# A helical minibinder against a MIP18 family-like protein

The starting design was a 90-residue minibinder that laid its first and fourth helices against a MIP18 family-like domain-containing protein from a Chloroflexota bacterium. Every structure here was modelled, and each gain, loss or tie in binding was computed rather than measured.

Target sequence: MTIDQNLGKVDEVMTALYDIFDPEIGMSIVDLDLIKNVEIGADGAPTEIKMVLTTPFCPWAGDLIQSVKQKTEDVVGPPVKVTLLADRWEPPPGLF

Starting design: NSLAARLRAARESLGAFIRFVRRMMGEVSAESERYIREIEEIVARPTFDRRSVREAIRSLEDLRRAALENGEEEAADFIAFNIANLRELL

Structure prediction before any mutation:
């Protein structure tokens, strides 16, 4: 039950996140592989989105975090936590 | 990719970040306000070099501590992220 419901919710979240675009590259953050993990929260625990940025010094990071948070909340409800990973972004094969 | 280009990017990113932190933390203690203003001053200087980076990291570390003391864990994590990236310029 929770496993199947979570897979459905993860898919819904990823679909919603497709509408968020990196402002410098102009592509969906999902297509850029910026979203690394979606873990649906339960019992008051936050839903957590783990993501990377395309550059370590992105002036749009705050706006991206807020957009990811808002889109995810629209799907699964608060609370939602967005965590920036220290890992360097690796562009998907064939992107460039 | 040069150090100069990375310093310019860091300056711009830090400026945007500190504005975002003001929004994220909501009520800002007098202590946190002081550290935020220190970082704003550093970003506003005519030059931004490795010394500026060291000063910014020091103020960010104090801001992170203040954020944690006030239960602002999400903000503290974002501050830590910026500190780690800035350290790579040293």
């Amino acid at each position: 039950m929770t496993i199947d419901q979570n897979l459905g919710k993860v898919d819904e979240v990823m679909t919603a996140l497709y509408d968020i675009f990196d402002p410098e590259i102009g592509m969906s953050i999902v297509d850029l592989d910026l979203i690394k993990n979606v873990e649906i929260g339960a019992d008051g625990a936050p839903t957590e989105i783990k993501m990377v940025l395309t550059t370590p010094f992105c002036p749009w990071a705050g706006d991206l975090i807020q957009s990811v948070k808002q889109k995810t909340e629209d799907v699964v409800g608060p609370p939602v936590k967005v965590t920036l990973l220290a890992d360097r972004w690796e562009p998907p094969p064939g992107l460039f | 990719n040069s150090l100069a280009a990375r310093l310019r990017a860091a300056r711009e990113s830090l400026g945007a970040f500190i504005r975002f932190v003001r929004r994220m933390m909501g009520e800002v203690s007098a202590e946190s306000e002081r550290y935020i203003r220190e970082i704003e001053e550093i970003v506003a200087r005519p030059t931004f070099d490795r010394r500026s980076v060291r000063e910014a990291i020091r103020s960010l570390e104090d801001l992170r501590r203040a954020a944690l003391e006030n239960g602002e864990e999400e903000a503290a994590d974002f501050i830590a992220f910026n500190i780690a990236n800035l350290r790579e310029l040293l």

The two helices met at F57, in a target loop. From helix 1, A9, A10 and S13 packed on that ring, as did N85, L86 and L89 from helix 4. Binder E12, A16 and F20 continued along target P59 and the adjoining helix, while binder F78 and F81 covered a hydrophobic patch around target L84. Binder R23, E74 and D77 formed salt bridges with target D63, K69 and K81, respectively.

Each variant was made from the working design, the best so far, and compared with it. All mutations are in the binder.

## Helices 1 and 4 across the target face

The first variant combined F20Y, I39T and E88Q. F20 had packed on target G62 and Q66, I39 in helix 2 had no steady target contact, and E88 had grazed target R88. The variant came out behind in the prediction. Y20 touched G62 but not Q66, Q88 made no lasting contact, and binder L86 lost target F57. No single mutation could be blamed.

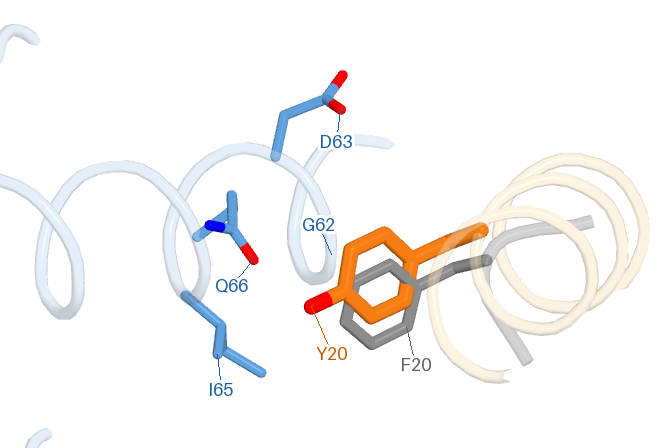
F20Y beside target G62, D63, I65 and Q66, with the old side chain gray, the new one orange and target residues blue. Only one of the repeated predictions is pictured each time, with dashes for its possible hydrogen bonds; the text counts only contacts that most of the models share.

R6I, F20W and F81R came next. R6 had brushed target F57, F20 had rested on target G62 and Q66, and F81 had covered target L53 and L84. This variant was expected to be a far weaker binder, and it could not be placed reliably on the target. Arginine would suit the leucine patch poorly and tryptophan might crowd the target helix, though these effects were not separated.

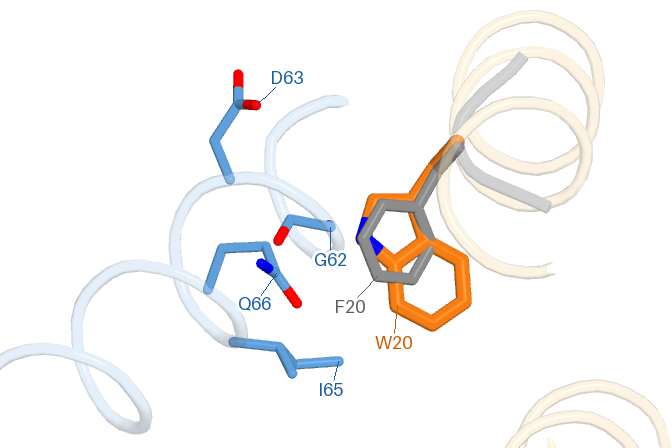
F20W near target G62, D63, I65 and Q66, laid onto the earlier design's pose.

Another variant carried R65L, D77R and E88S. R65 in helix 3 had no steady target contact, D77 had paired with target K81, and E88 had lain at the fringe of target R88. It came out far behind in the prediction, with no dependable binding arrangement. D77R would turn an attraction to lysine into a repulsion, a plausible but unisolated cause.

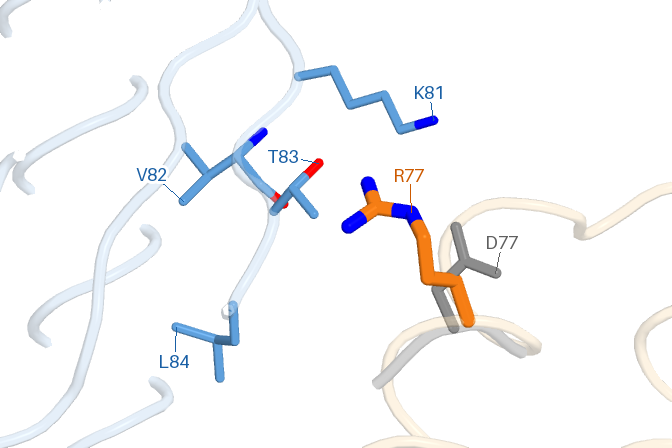
D77R near target K81, V82, T83 and L84, laid onto the earlier design's pose.

## Helix 4 and its charged edges

E88Q was then made alone, replacing the glutamate that just reached target R88. The result was expected to be a weaker binder. Q88 held no steady contact. Glutamine has nearly the shape of glutamate but no charge, so even a loose electrostatic attraction seemed to matter. This mutation might also explain the first variant's decline.

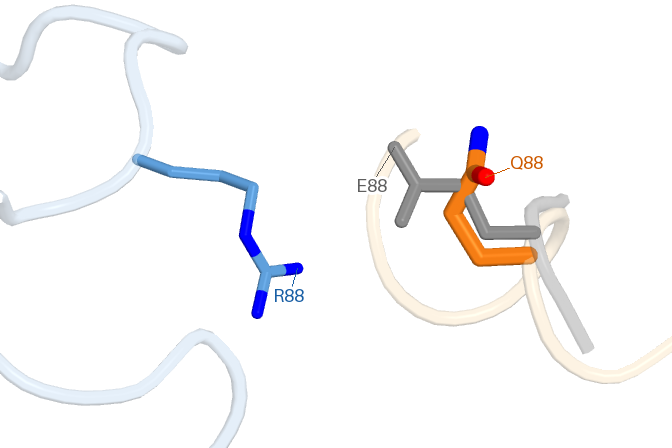
E88Q and target R88.

E74Y replaced the glutamate that formed a salt bridge with target K69. The prediction put it far behind and yielded no trustworthy complex. Tyrosine both removed the negative charge and added a bulky ring near target K69 and K81, and either change could have been responsible.

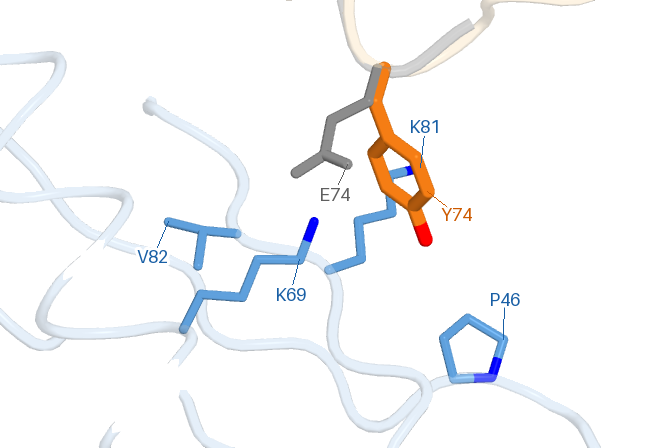
E74Y near target P46, K69, K81 and V82, laid onto the earlier design's pose.

R6Y, L86K and E88L were tried together. R6 had skimmed target F57, L86 had packed against it, and E88 had lightly touched target R88. A much weaker binder was expected, and its position on the target was uncertain. The variant put a charge beside an aromatic ring and again gave up the acid at 88, but each mutation's share was unknown.

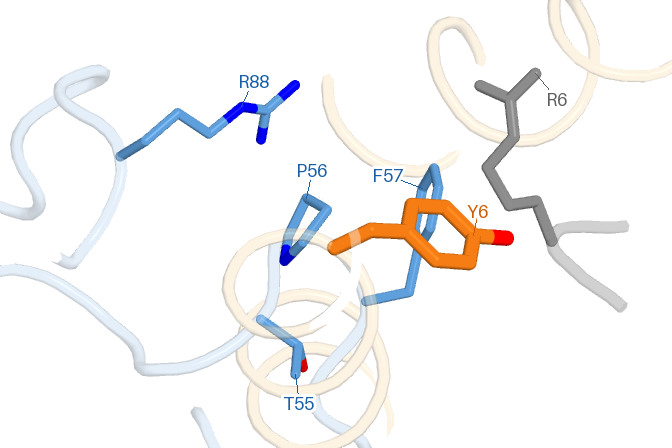
R6Y near target T55, P56, F57 and R88, laid onto the earlier design's pose.

L89R changed a leucine that packed on target F57 near the end of helix 4. It fell far behind in the prediction, with no reliable placement. Leucine probably fitted snugly against the ring, whereas arginine offered a poorer hydrophobic surface and brought positive charge toward target R88.

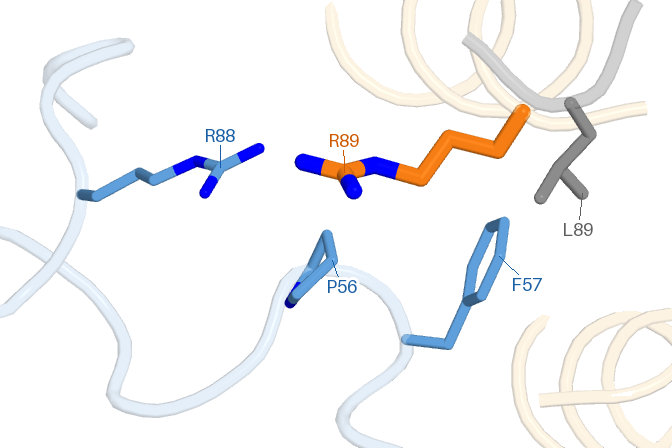
L89R with target P56, F57 and R88.

A75L enlarged a helix 4 residue that had no steady contact with the target. This variant was expected to be a stronger binder and became the working design. L75 did not engage the target either, so its contacts did not explain the gain. It may have improved packing within the binder and steadied the helix carrying E74 and F78.

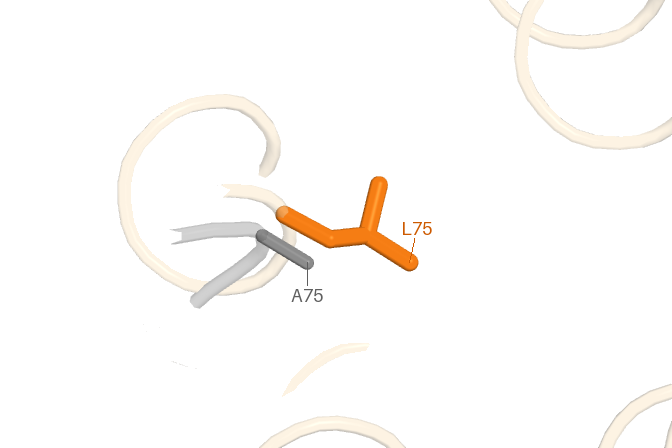
A75L, with no target residue close enough to be drawn.

## The hydrophobic surfaces at target F57 and L84

With L75 in place, a variant introduced A9F, E12K and L89F. A9 and L89 had packed on target F57, and E12 on target P59. It came out far behind in the prediction and had no credible docked position. The added rings may have overfilled the space around F57, although the charge reversal at 12 could also have contributed.

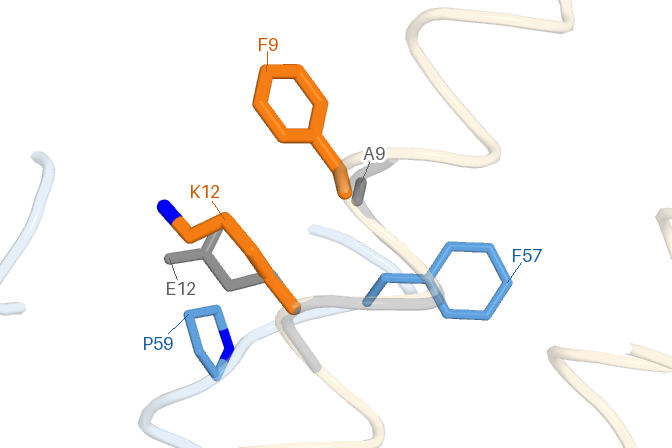
A9F and E12K near target F57 and P59, laid onto the earlier design's pose.

F78E, F81L and L89K followed. In the working design F78 had lain on target A61, G62, I65 and L84, F81 on target L53 and L84, and L89 on target F57. This variant was expected to bind far more weakly, and modelling could not settle where it sat. Together the mutations put charges against nonpolar surfaces and shrank a covering side chain, probably undermining much of the hydrophobic contact.

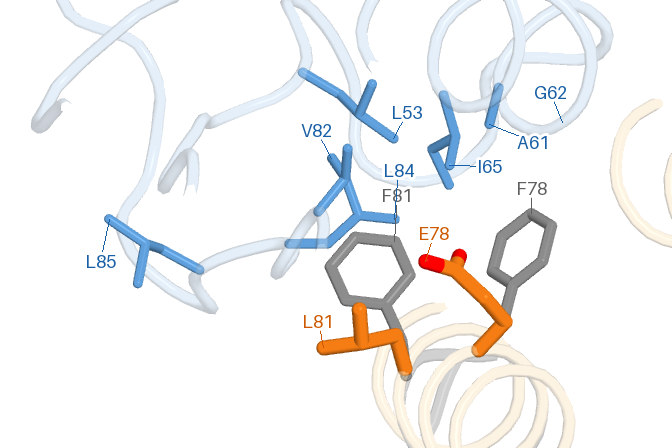
F78E and F81L near target L53, A61, G62, I65 and L84, laid onto the earlier design's pose.

## Helix 1 along target P59, G62 and Q66

F20Y was next made by itself, adding a hydroxyl to the ring that packed on target G62 and Q66. It came out about level in the prediction and was not adopted. Y20 kept that packing and formed a hydrogen bond to Q66. The bond may only have repaid the cost of taking the polar groups out of water.

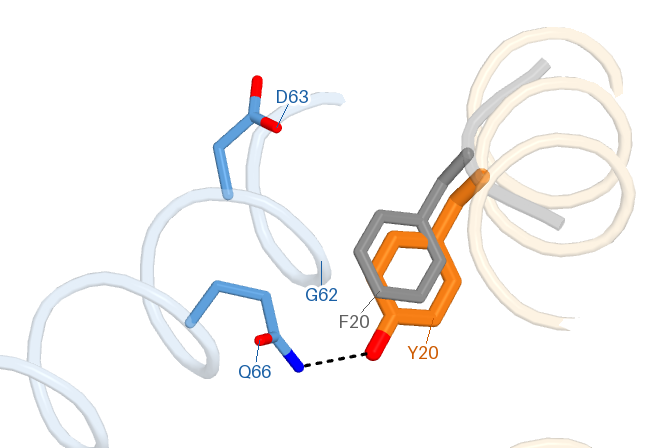
F20Y with target G62, D63 and Q66.

F20Y was then joined by A9L and S13T. A9 and S13 had both touched target F57, while F20 had lain on target G62 and Q66. The combination was expected to be a weaker binder. L9 additionally reached target P59, T13 reached target C58 and P59, and Y20 again bonded to Q66. Since F20Y alone was neutral, the loss probably arose at 9, 13 or both. Larger side chains there may have crowded the loop even as they touched more of it.

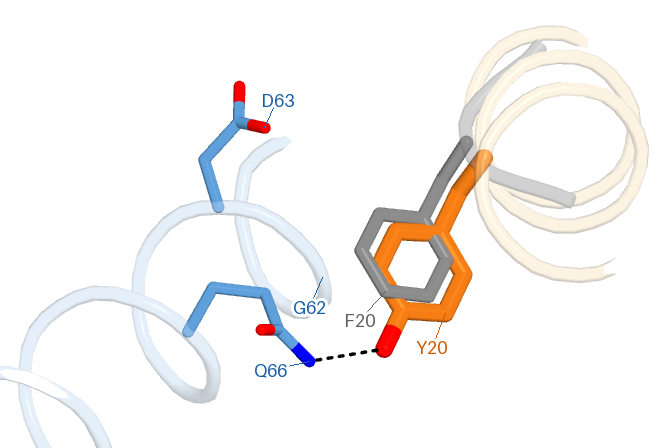
F20Y in this combination, beside target G62, D63 and Q66.

A further variant grouped F20Y with F17A and I39T. F20 had packed on target G62 and Q66, while neither F17 nor I39 had a steady target contact. It came out ahead in the prediction, and all three mutations entered the working design. Y20 kept the packing and hydrogen-bonded to Q66, while A17 and T39 stayed off the target. Binder F78 lost target A61 and G62, and binder L86 loosened from target F57. These contacts did not account for the gain. Smaller residues at 17 and 39 may have let the helices settle differently, but neither was tested alone.

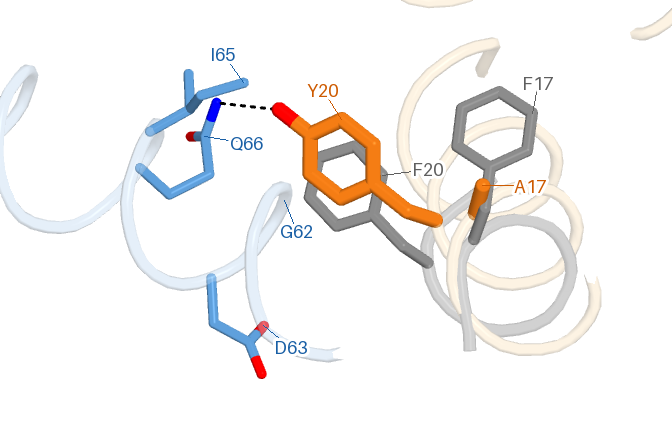
F20Y and F17A with target G62, D63, I65 and Q66.

## Aromatic and polar contacts on both helices

L86F replaced a leucine that now only grazed target F57. Predicted binding was essentially unchanged, so L86 stayed. F86 packed on F57, but binder N85 lost its own packing on that ring, suggesting that one contact had been traded for another.

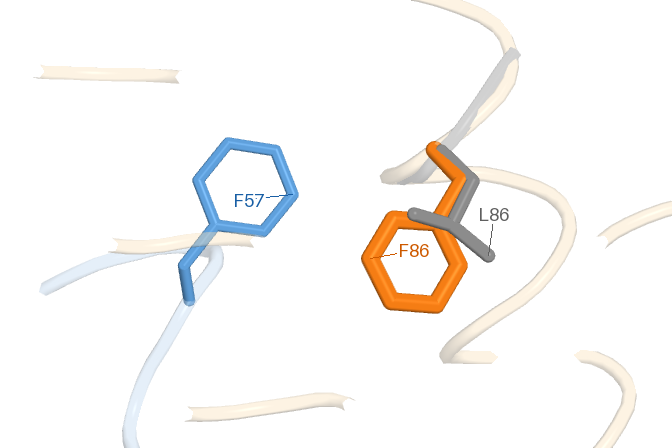
L86F and target F57.

E74W replaced the glutamate that paired with target K69 and, in this working design, also packed on target K81. The variant was expected to be a far weaker binder, and no convincing complex emerged. As with tyrosine, a large neutral ring had displaced an acid beside lysines. The two results suggested a need for negative charge, modest size or both.

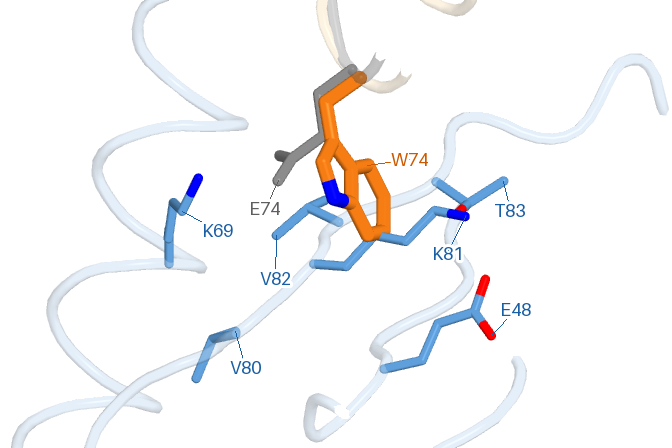
E74W near target E48, K69, V80, K81 and V82, laid onto the earlier design's pose.

A16T, Y20T and N85I were combined. A16 had packed on target P59, and Y20 had covered target G62 and Q66, bonding to the latter. N85 had packed on target P56 and F57 and hydrogen-bonded to the P56 backbone. The variant came out far behind in the prediction, with its placement unresolved. Isoleucine could not make that backbone bond, threonine could not stand in for a ring, and branched residues of this kind favor helices less. Any of these might have contributed.

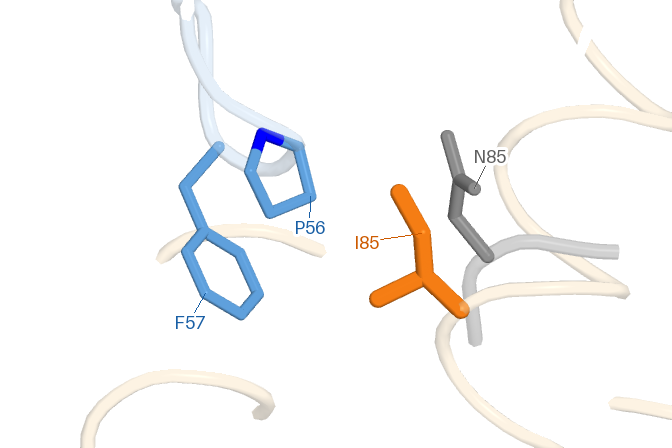
N85I with target P56 and F57.

Y20D replaced the tyrosine that lay on target G62 and Q66 and hydrogen-bonded to Q66. It was expected to be a much weaker binder. D20 touched G62 and bonded to its backbone, but lost Q66 and sat close to the like charge of target D63. Binder F78 regained G62, while binder M24 lost Q66 and binder E74 lost its packing on target K81. Repulsion and the missing ring probably outweighed the new bond.

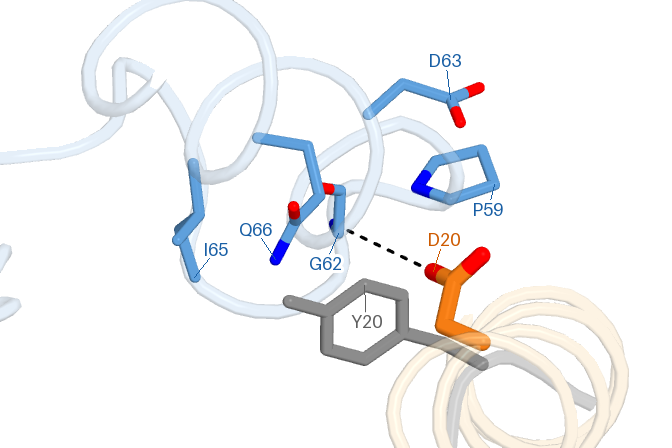
Y20D with target P59, G62, D63, I65 and Q66.

## What the predictions favor against this target

The best design carried F17A, F20Y, I39T and A75L. It was expected to be a far stronger binder than the starting design, and its interface was modelled with confidence.

Final design: NSLAARLRAARESLGAAIRYVRRMMGEVSAESERYIRETEEIVARPTFDRRSVREAIRSLEDLRRAALENGEEELADFIAFNIANLRELL

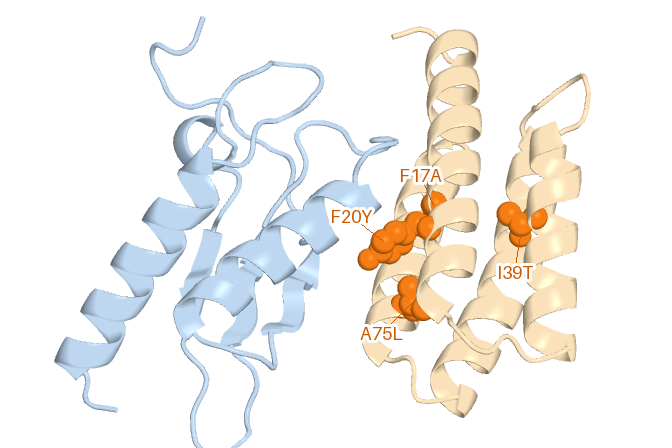
The final complex, with the target pale blue, the binder pale orange and side chains that differ from the start as orange spheres.

The predictions favored a close, mostly nonpolar fit around target F57 and P59. Small binder residues at 9, 10, 13 and 16 lined this loop, with leucine at 89 against the ring and N85 bonding to the target P56 backbone. Binder F78 and F81 covered target L53, I65 and L84. The evidence for most of these residues came from their contacts and from combined mutations, with only L89 changed alone.

At binder position 20, the predictions favored phenylalanine or tyrosine over target G62 and Q66, supported in the final design by M24. At the edges they favored complementary charge, with binder E74 facing target K69 and binder E88 near target R88. Binder R23 kept its salt bridge to target D63, whereas the starting D77 bridge was absent from the final interface.

The changes to avoid, according to the predictions, were charge on the hydrophobic surfaces, an acid beside target D63, aromatic rings at binder position 74 and, less certainly, extra bulk at 9 and 13. Added contacts did not ensure stronger predicted binding. Both gains involved residues with no steady target contact, which suggested that the packing behind the binding helices deserved attention too.